The target was a pectate lyase superfamily protein domain-containing protein from rosids. The binding site lay near its N-terminus, along the exposed strand from glycine 18 to glutamate 22 and the strands and loops around it. The changes in binding reported here came from a computational model that scored predicted interfaces, so neither structures nor outcomes were measured.

Target sequence: MPGNTQTRIVNSYMDYTGIVAEDPVQLHISSSFFLGDAFIVLKSINGVAKGVYIVDNLFSGKNNGVEIVKLDQSNGAFKQIDKVFVDRNTVQGMNTRATIARASMQGNGTWTVDFSSILLFPNLIKHVQYSFSASGSSFPNHALRNVSENRVVIESDVAVPATVFVTVDQGVTS

Starting 77-residue minibinder: GPYINVQKLPGANTLIVEIIDEKEYRIHLYLINMEGLSEEDIIEKIREIVKESGYDPKTQEELFEEGKKQYLEAMKQ

A model of the two together, with the target as the first chain:
């Protein structure tokens, strides 16, 4: 009888060797050690990435600009992307990629926060949270104005110095 | 010399393919979703993985034939 429908790689030691996962479905990679610029490729054959969890791993490299997770869409774009979580990985000497990202920005009146260097998918922000922190006696109105192409735009009704704190998420189901 | 390991996970539609050398080095661990793929498709994927290994043509042929054998045996079970 079938035992389970999940692929789990847990508490594993990947020395100079990475993972290529084709059309990943219910794939869990966690608590694992990727050394020597080892990385993970999510490869589209039929355009599917559903229930992918790459979490709580350590990636350690040699400052060669290697991304910890890459998309390979050379055989076609991913078209069915649902519940892909790449988060809480520790990265040393490599470039972080994630499906959740956080940033802060000091600005005055308009804040445009660009997550394209961190987010794994090029245009898939499903959820945005932000807070607005201004000193002084005024209480300006502010709003999220635009989310596109891994960019988030926040504006206030009057020009006021403030710091915005933004979290974006490509994996959560809204 | 190097060897190939091909495994089917019980109850899952995932095939694991890896090539391991004498020093336990893997080129990459491949997780292949077999859904919608024919036997011929998967055998060709094994050939592609072996080609990407970069070993000489004779070694590639030996790895491929062994990988194909392991795959076909795994699918009988």
């Amino acid at each position: 009888m079938p035992g389970n429908t999940q692929t789990r790689i847990v508490n594993s030691y990947m020395d100079y060797t990475g993972i290529v996962a084709e059309d990943p479905v219910q794939l869990h990679i966690s608590s694992s050690f990727f050394l020597g610029d080892a990385f993970i490729v999510l490869k589209s054959i039929n355009g599917v990435a559903k229930g992918v969890y790459i979490v709580d791993n350590l990636f350690s490299g040699k400052n060669n600009g290697v991304e910890i997770v890459k998309l390979d869409q050379s055989n076609g774009a991913f078209k069915q992307i649902d519940k892909v979580f790449v988060d809480r990985n520790t990265v040393q000497g490599m470039n972080t990629r994630a499906t959740i990202a956080r940033a802060s920005m000091q600005g005055n009146g308009t804040w445009t926060v660009d997550f394209s260097s961190i987010l794994l998918f090029p245009n898939l922000i499903k959820h945005v949270q932000y807070s607005f922190s201004a000193s002084g006696s005024s209480f300006p109105n502010h709003a999220l104005r635009n989310v596109s192409e891994n960019r988030v735009v926040i504006e206030s009704d009057v020009a006021v110095p403030a710091t915005v704190f933004v979290t974006v998420d490509q994996g959560v189901t809204s | 010399g190097p060897y190939i390991n091909v495994q089917k996970l019980p109850g899952a539609n995932t095939l694991i393919v890896e090539i391991i050398d004498e020093k336990e080095y893997r080129i990459h661990l491949y997780l292949i979703n077999m859904e919608g793929l024919s036997e011929e498709d998967i055998i060709e994927k094994i050939r592609e993985i072996v080609k990407e290994s970069g070993y000489d043509p004779k070694t590639q042929e030996e790895l491929f034939e062994e990988g194909k054998k392991q795959y076909l045996e795994a699918m009988k079970q």

The binder's third strand paired with the target's edge, Leu29 and Leu31 making backbone hydrogen bonds to target Gly18, Val20 and Glu22. Every edit below was to a binder residue.

The first mutant was Lys45→Asp, in the first helix, where the lysine formed a salt bridge with target Glu22. It was far superior by the score and became the best design so far. Asp45 put a like charge near Glu22, normally a penalty, while binder Asn33 gained a backbone hydrogen bond to that residue. Longer strand pairing may have helped, but the contacts did not fully explain the gain.

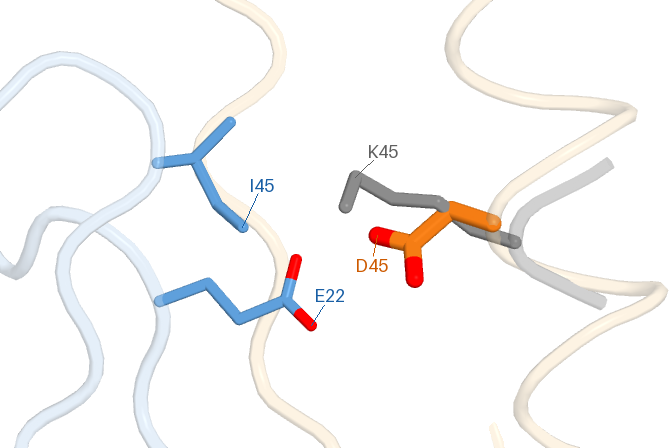
Lys45→Asp near target Glu22 and Ile45, with the old side chain gray, the new one orange and target residues blue. Throughout, dashed lines are the polar contacts of just the one model drawn; the text goes by what most predictions agree on, which may be fewer bonds.

Asn33→Leu changed a third-strand residue that hydrogen-bonded to the backbones of target Glu22 and Asp23 and rested against Asp23. The score rated it far inferior, and it was dropped. The model could no longer place the binder reliably, perhaps because leucine offered no polar group to this acidic end of the site.

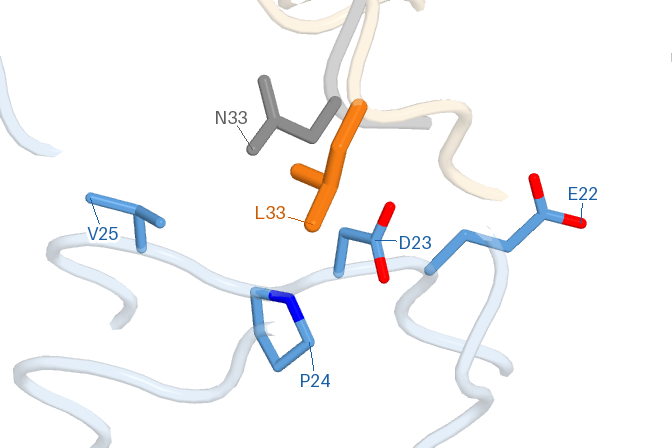
Asn33→Leu, laid onto the earlier pose, with target Glu22, Asp23 and Val25.

Ile27→Pro + His28→Phe altered the junction of a loop and the third strand, where both residues now only grazed target Thr17 and Gly18. The pair was far superior by the score and was carried forward. Pro27 made a backbone hydrogen bond with Gly18, and Phe28 covered target Gly18, Ile19, Val20, Phe39 and Val41, although binder Leu29 lost its packing on Ile19. A hydrophobic ring plausibly suited that patch and proline may have steadied the loop, but this mutant could not apportion the credit.

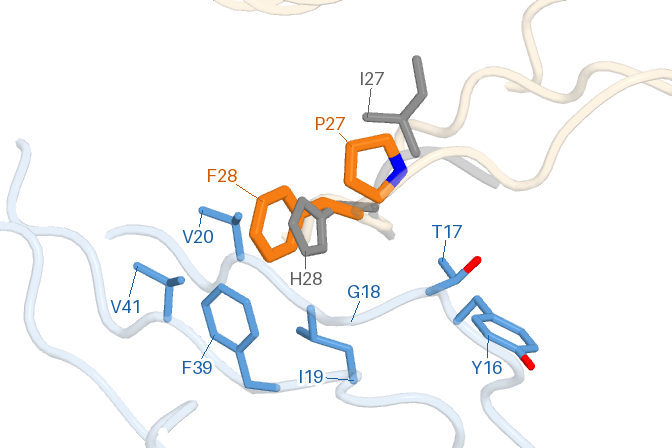
Ile27→Pro + His28→Phe with target Gly18, Val20, Phe39 and Val41.

Ala12→Glu replaced a loop residue that brushed target Thr5, Gln6 and Thr7. The score was essentially unchanged, and alanine stayed. Glutamate was just as peripheral, and binder Leu9 came off Thr7 at no evident cost.

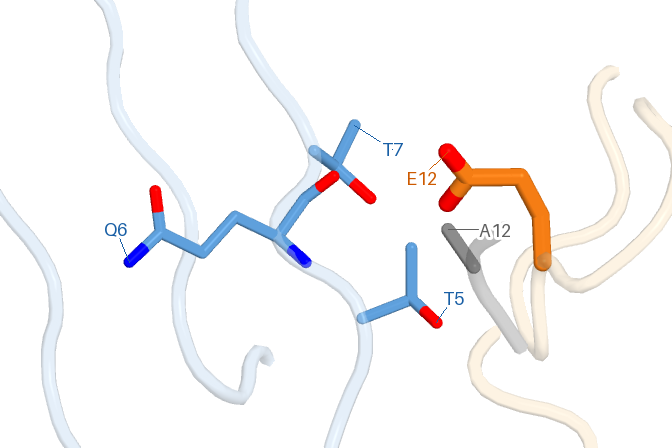
Ala12→Glu beside target Thr5, Gln6 and Thr7.

Phe28→Trp enlarged the ring lying on the target's hydrophobic patch around Val20 and Phe39. By the score, it was inferior to the best design so far. Tryptophan reached the same residues, and binder Leu29 regained target Ile19, so lost contacts were not the explanation. The larger ring may have fitted less comfortably.

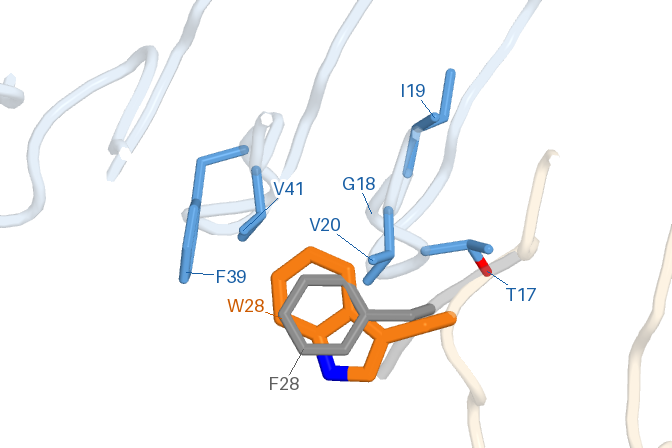
Phe28→Trp over target Gly18, Val20, Phe39 and Val41.

Thr14→Val + Phe28→Ile changed both that ring and a second-strand residue hydrogen-bonded to target Thr7. This mutant scored as far inferior. Val14, lacking a hydroxyl, hardly reached Thr7, and Ile28 kept only target Val20. Either loss could have been responsible.

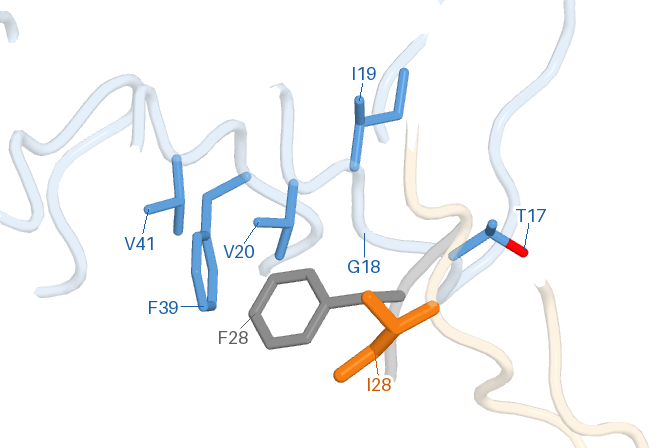
Phe28→Ile with target Val20, Phe39 and Val41.

Leu29→Phe fell in the paired strand, where leucine made backbone hydrogen bonds with target Gly18 and Val20. It came out about level by the score and was not kept. Phenylalanine preserved those bonds and added packing on target Ile9, Met14 and Ile19, suggesting room for a larger side chain but little reward for it.

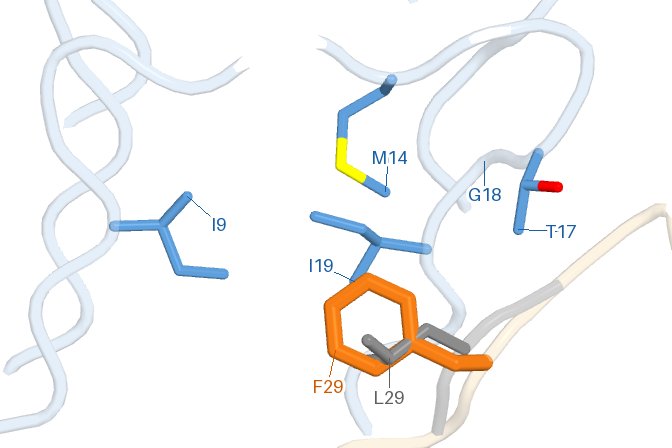
Leu29→Phe near target Ile9, Met14 and Ile19.

Thr14→Ile revisited the hydrogen-bond partner of target Thr7. The result was inferior by the score. Isoleucine leaned on target Asn4 instead, and binder Leu31 lost its contact with target Ala21. As valine had also given up the bond to Thr7, the hydroxyl seemed to be the useful feature.

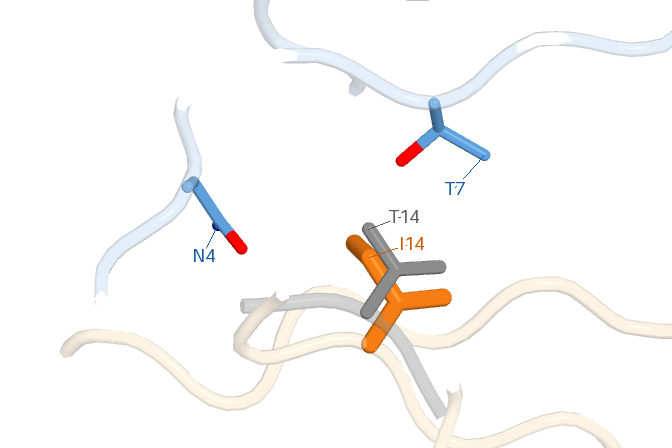
Thr14→Ile beside target Asn4 and Thr7.

Tyr25→Lys swapped a loop aromatic that lay against target Asp15 and Tyr16. The score judged the mutant inferior. Despite the nearby aspartate, lysine found no lasting contact, and a flexible charged chain was probably a poor substitute for the ring's broad surface.

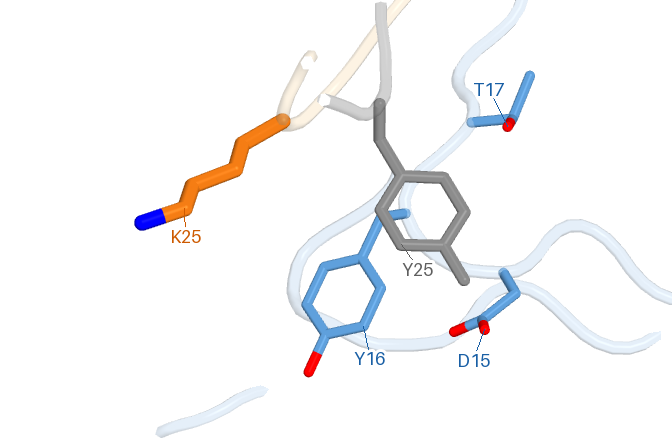
Tyr25→Lys near target Asp15, Tyr16 and Thr17.

Leu9→His changed a loop residue resting on target Thr7. The score did not separate it from the best design so far, and leucine remained. Histidine rested on the same threonine, so this contact apparently tolerated a more polar side chain.

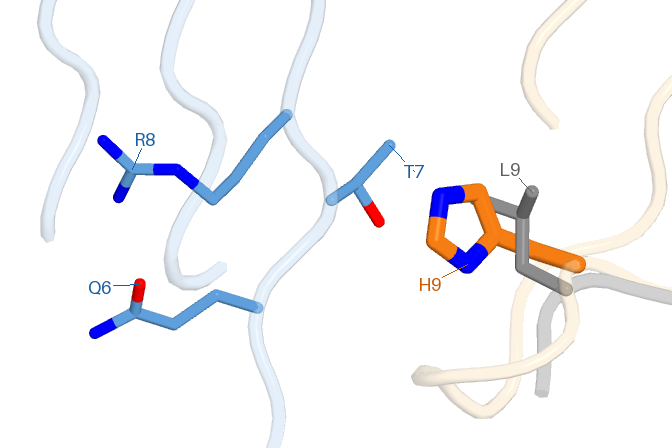
Leu9→His beside target Gln6, Thr7 and Arg8.

Pro27→Leu replaced the loop residue whose backbone bonded to target Gly18. It proved inferior by the score. Leucine kept that bond, added another to the backbone of target Tyr16 and packed on Thr17. The extra contacts did not explain the decline, which may have reflected the loss of proline's rigidity.

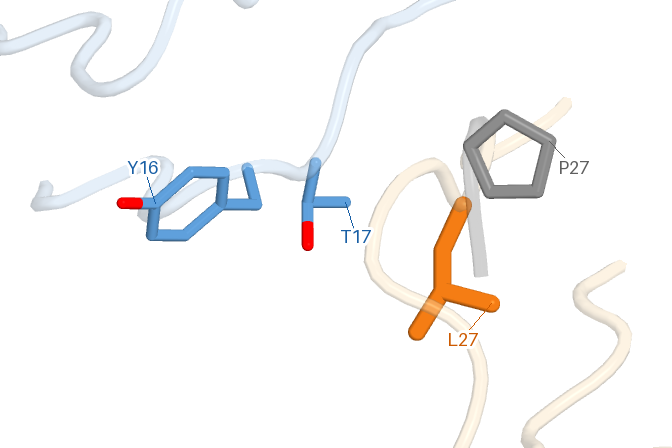
Pro27→Leu with target Tyr16 and Thr17.

Phe28→Tyr added a hydroxyl to the ring covering the target's hydrophobic patch. By the score it was far inferior. Tyrosine held on to target Gly18, Val20 and Phe39 but lost Ile19 and Val41. A polar tip was probably hard to accommodate on this greasy surface.

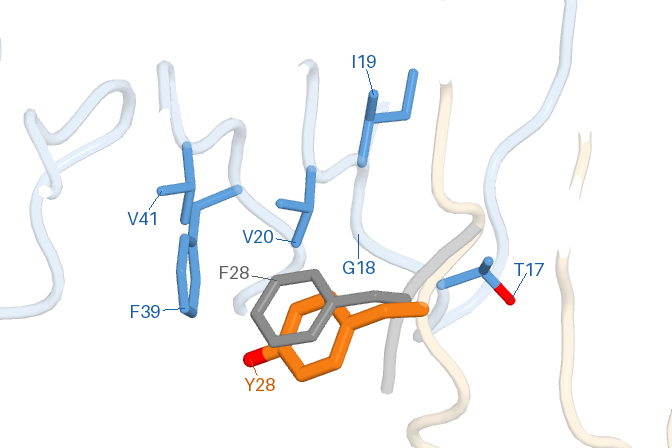
Phe28→Tyr over target Ile19, Val20, Phe39 and Val41.

Pro27→Ile + Leu29→Glu changed two residues that bonded to the target backbone, both at Gly18 and the latter also at Val20. The combination was far inferior by the score. No dependable binding arrangement emerged. A charge facing the target's hydrophobic Ile9, Met14 and Ile19 could have been costly, but the proline was removed at the same time.

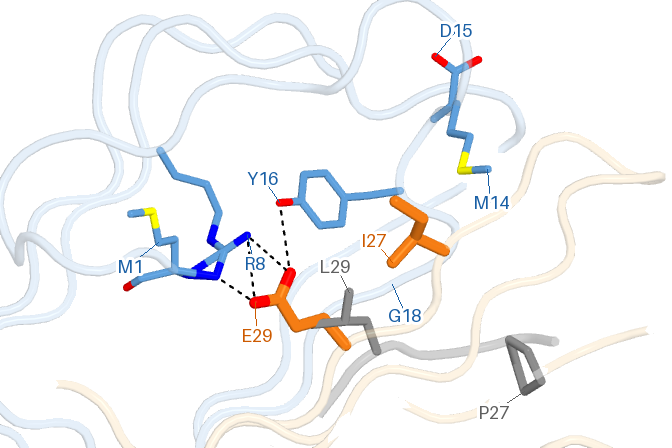
Pro27→Ile + Leu29→Glu with target Met14, Asp15, Tyr16 and Gly18.

Leu37→Arg altered a loop residue that had only slight contact with target Asn46. It was superior by the score and became the best design so far, alongside Pro27, Phe28 and Asp45. Arginine formed a salt bridge with target Glu22 and packed on target Ile45. It likely gave Glu22 the positive partner that had gone with Lys45, this time from a more favorable position.

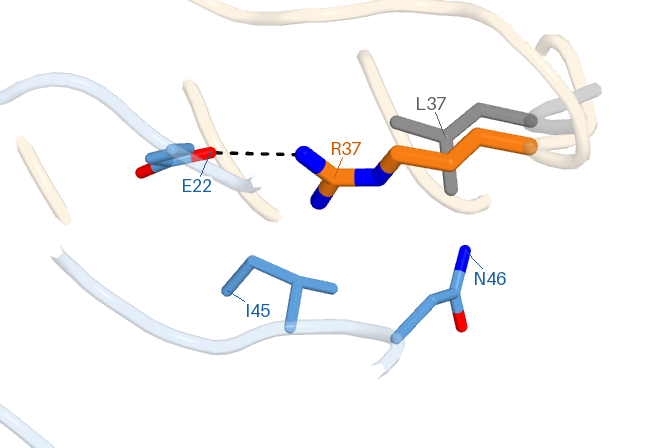
Leu37→Arg with target Glu22, Ile45 and Asn46.

Pro27→Ile, now made alone, restored the starting residue at the backbone link to target Gly18. The score placed it far inferior to the best design so far. The binder shifted, with Ile27 bonding to target Thr17 and packing on Met14 and Tyr16. Binder Leu29 and Leu31 gained packing, but Leu9 and Thr14 lost target Thr7, and Tyr25 lost Tyr16. Proline therefore mattered in its own right, probably by holding the loop in a shape that aligned the strands.

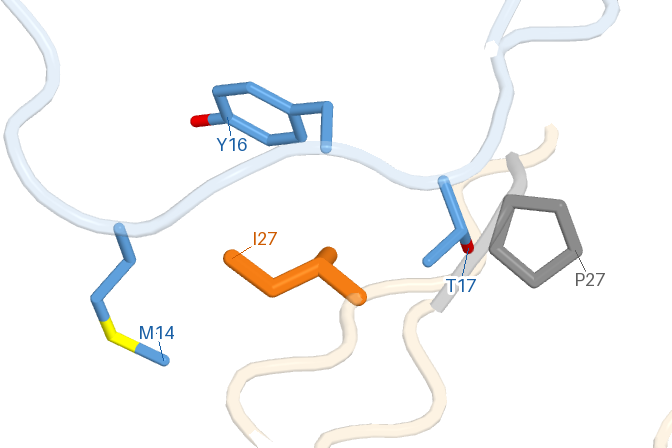
Pro27→Ile, with the old binder laid onto the new pose, near target Met14, Tyr16 and Thr17.

Tyr25→Val + Leu31→Tyr changed the loop aromatic on target Asp15 and Tyr16, and a strand residue that packed on target Ile19 and Ala21. This mutant was inferior by the score and was set aside. Val25 kept only Tyr16. Tyr31 retained its backbone bonds and Ile19 but traded Ala21 for target Thr7 and Ile9, while binder Leu29 gained target Met14. Losing the ring at 25 may have hurt, as it seemed to with lysine, but the two edits were not separated.

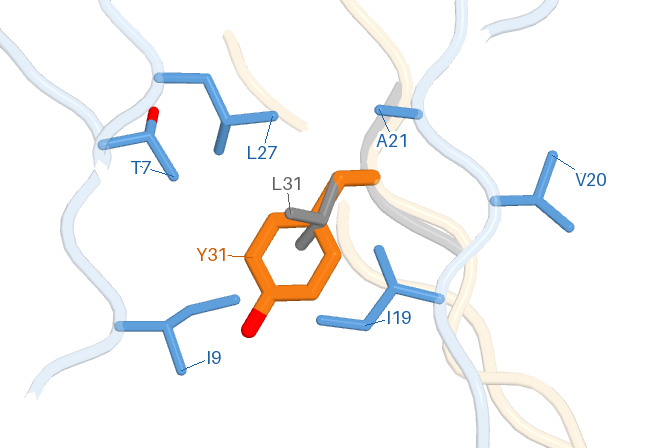
Leu31→Tyr among target Thr7, Ile9, Ile19 and Ala21.

The best design overall carried Ile27→Pro + His28→Phe + Leu37→Arg + Lys45→Asp. It was far superior to the start by the score, and its interface was predicted with confidence.

Final sequence: GPYINVQKLPGANTLIVEIIDEKEYRPFLYLINMEGRSEEDIIEDIREIVKESGYDPKTQEELFEEGKKQYLEAMKQ

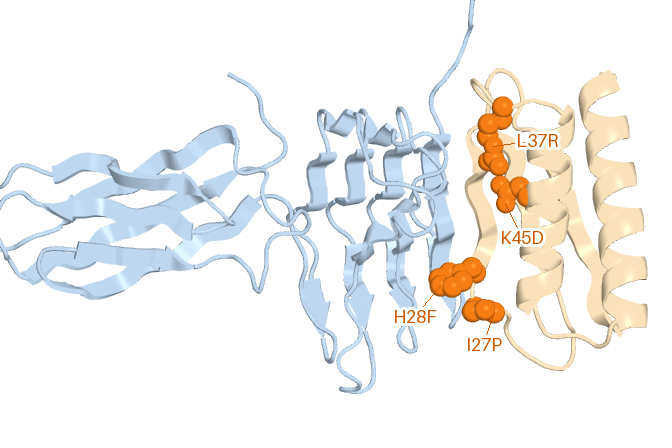
The whole final complex, with the target pale blue, the binder pale orange and the side chains that differ from the start as orange spheres.

The predictions favored a binder that paired its backbone with target Gly18, Val20 and Glu22, with a rigid proline at 27 leading into the strand. Binder position 28 did best with phenylalanine on the patch around target Val20, Phe39 and Val41. Position 29 accepted leucine or phenylalanine, while leucine at 31 covered target Ile19 and Ala21. Around this core, the model preferred the hydroxyl of Thr14 at target Thr7, the ring of Tyr25 at target Tyr16, and polar Asn33 at target Asp23. Near target Glu22 it favored arginine at 37 and, less explicably, aspartate at 45. Binder positions 9 and 12 tolerated the changes tried.

The predictions argued against a larger or hydroxylated ring at 28, leucine or isoleucine at 27, lysine at 25, and hydrophobic replacements at 14 or 33, with a charge at 29 also suspect. Extra contacts alone did not reliably improve predicted binding.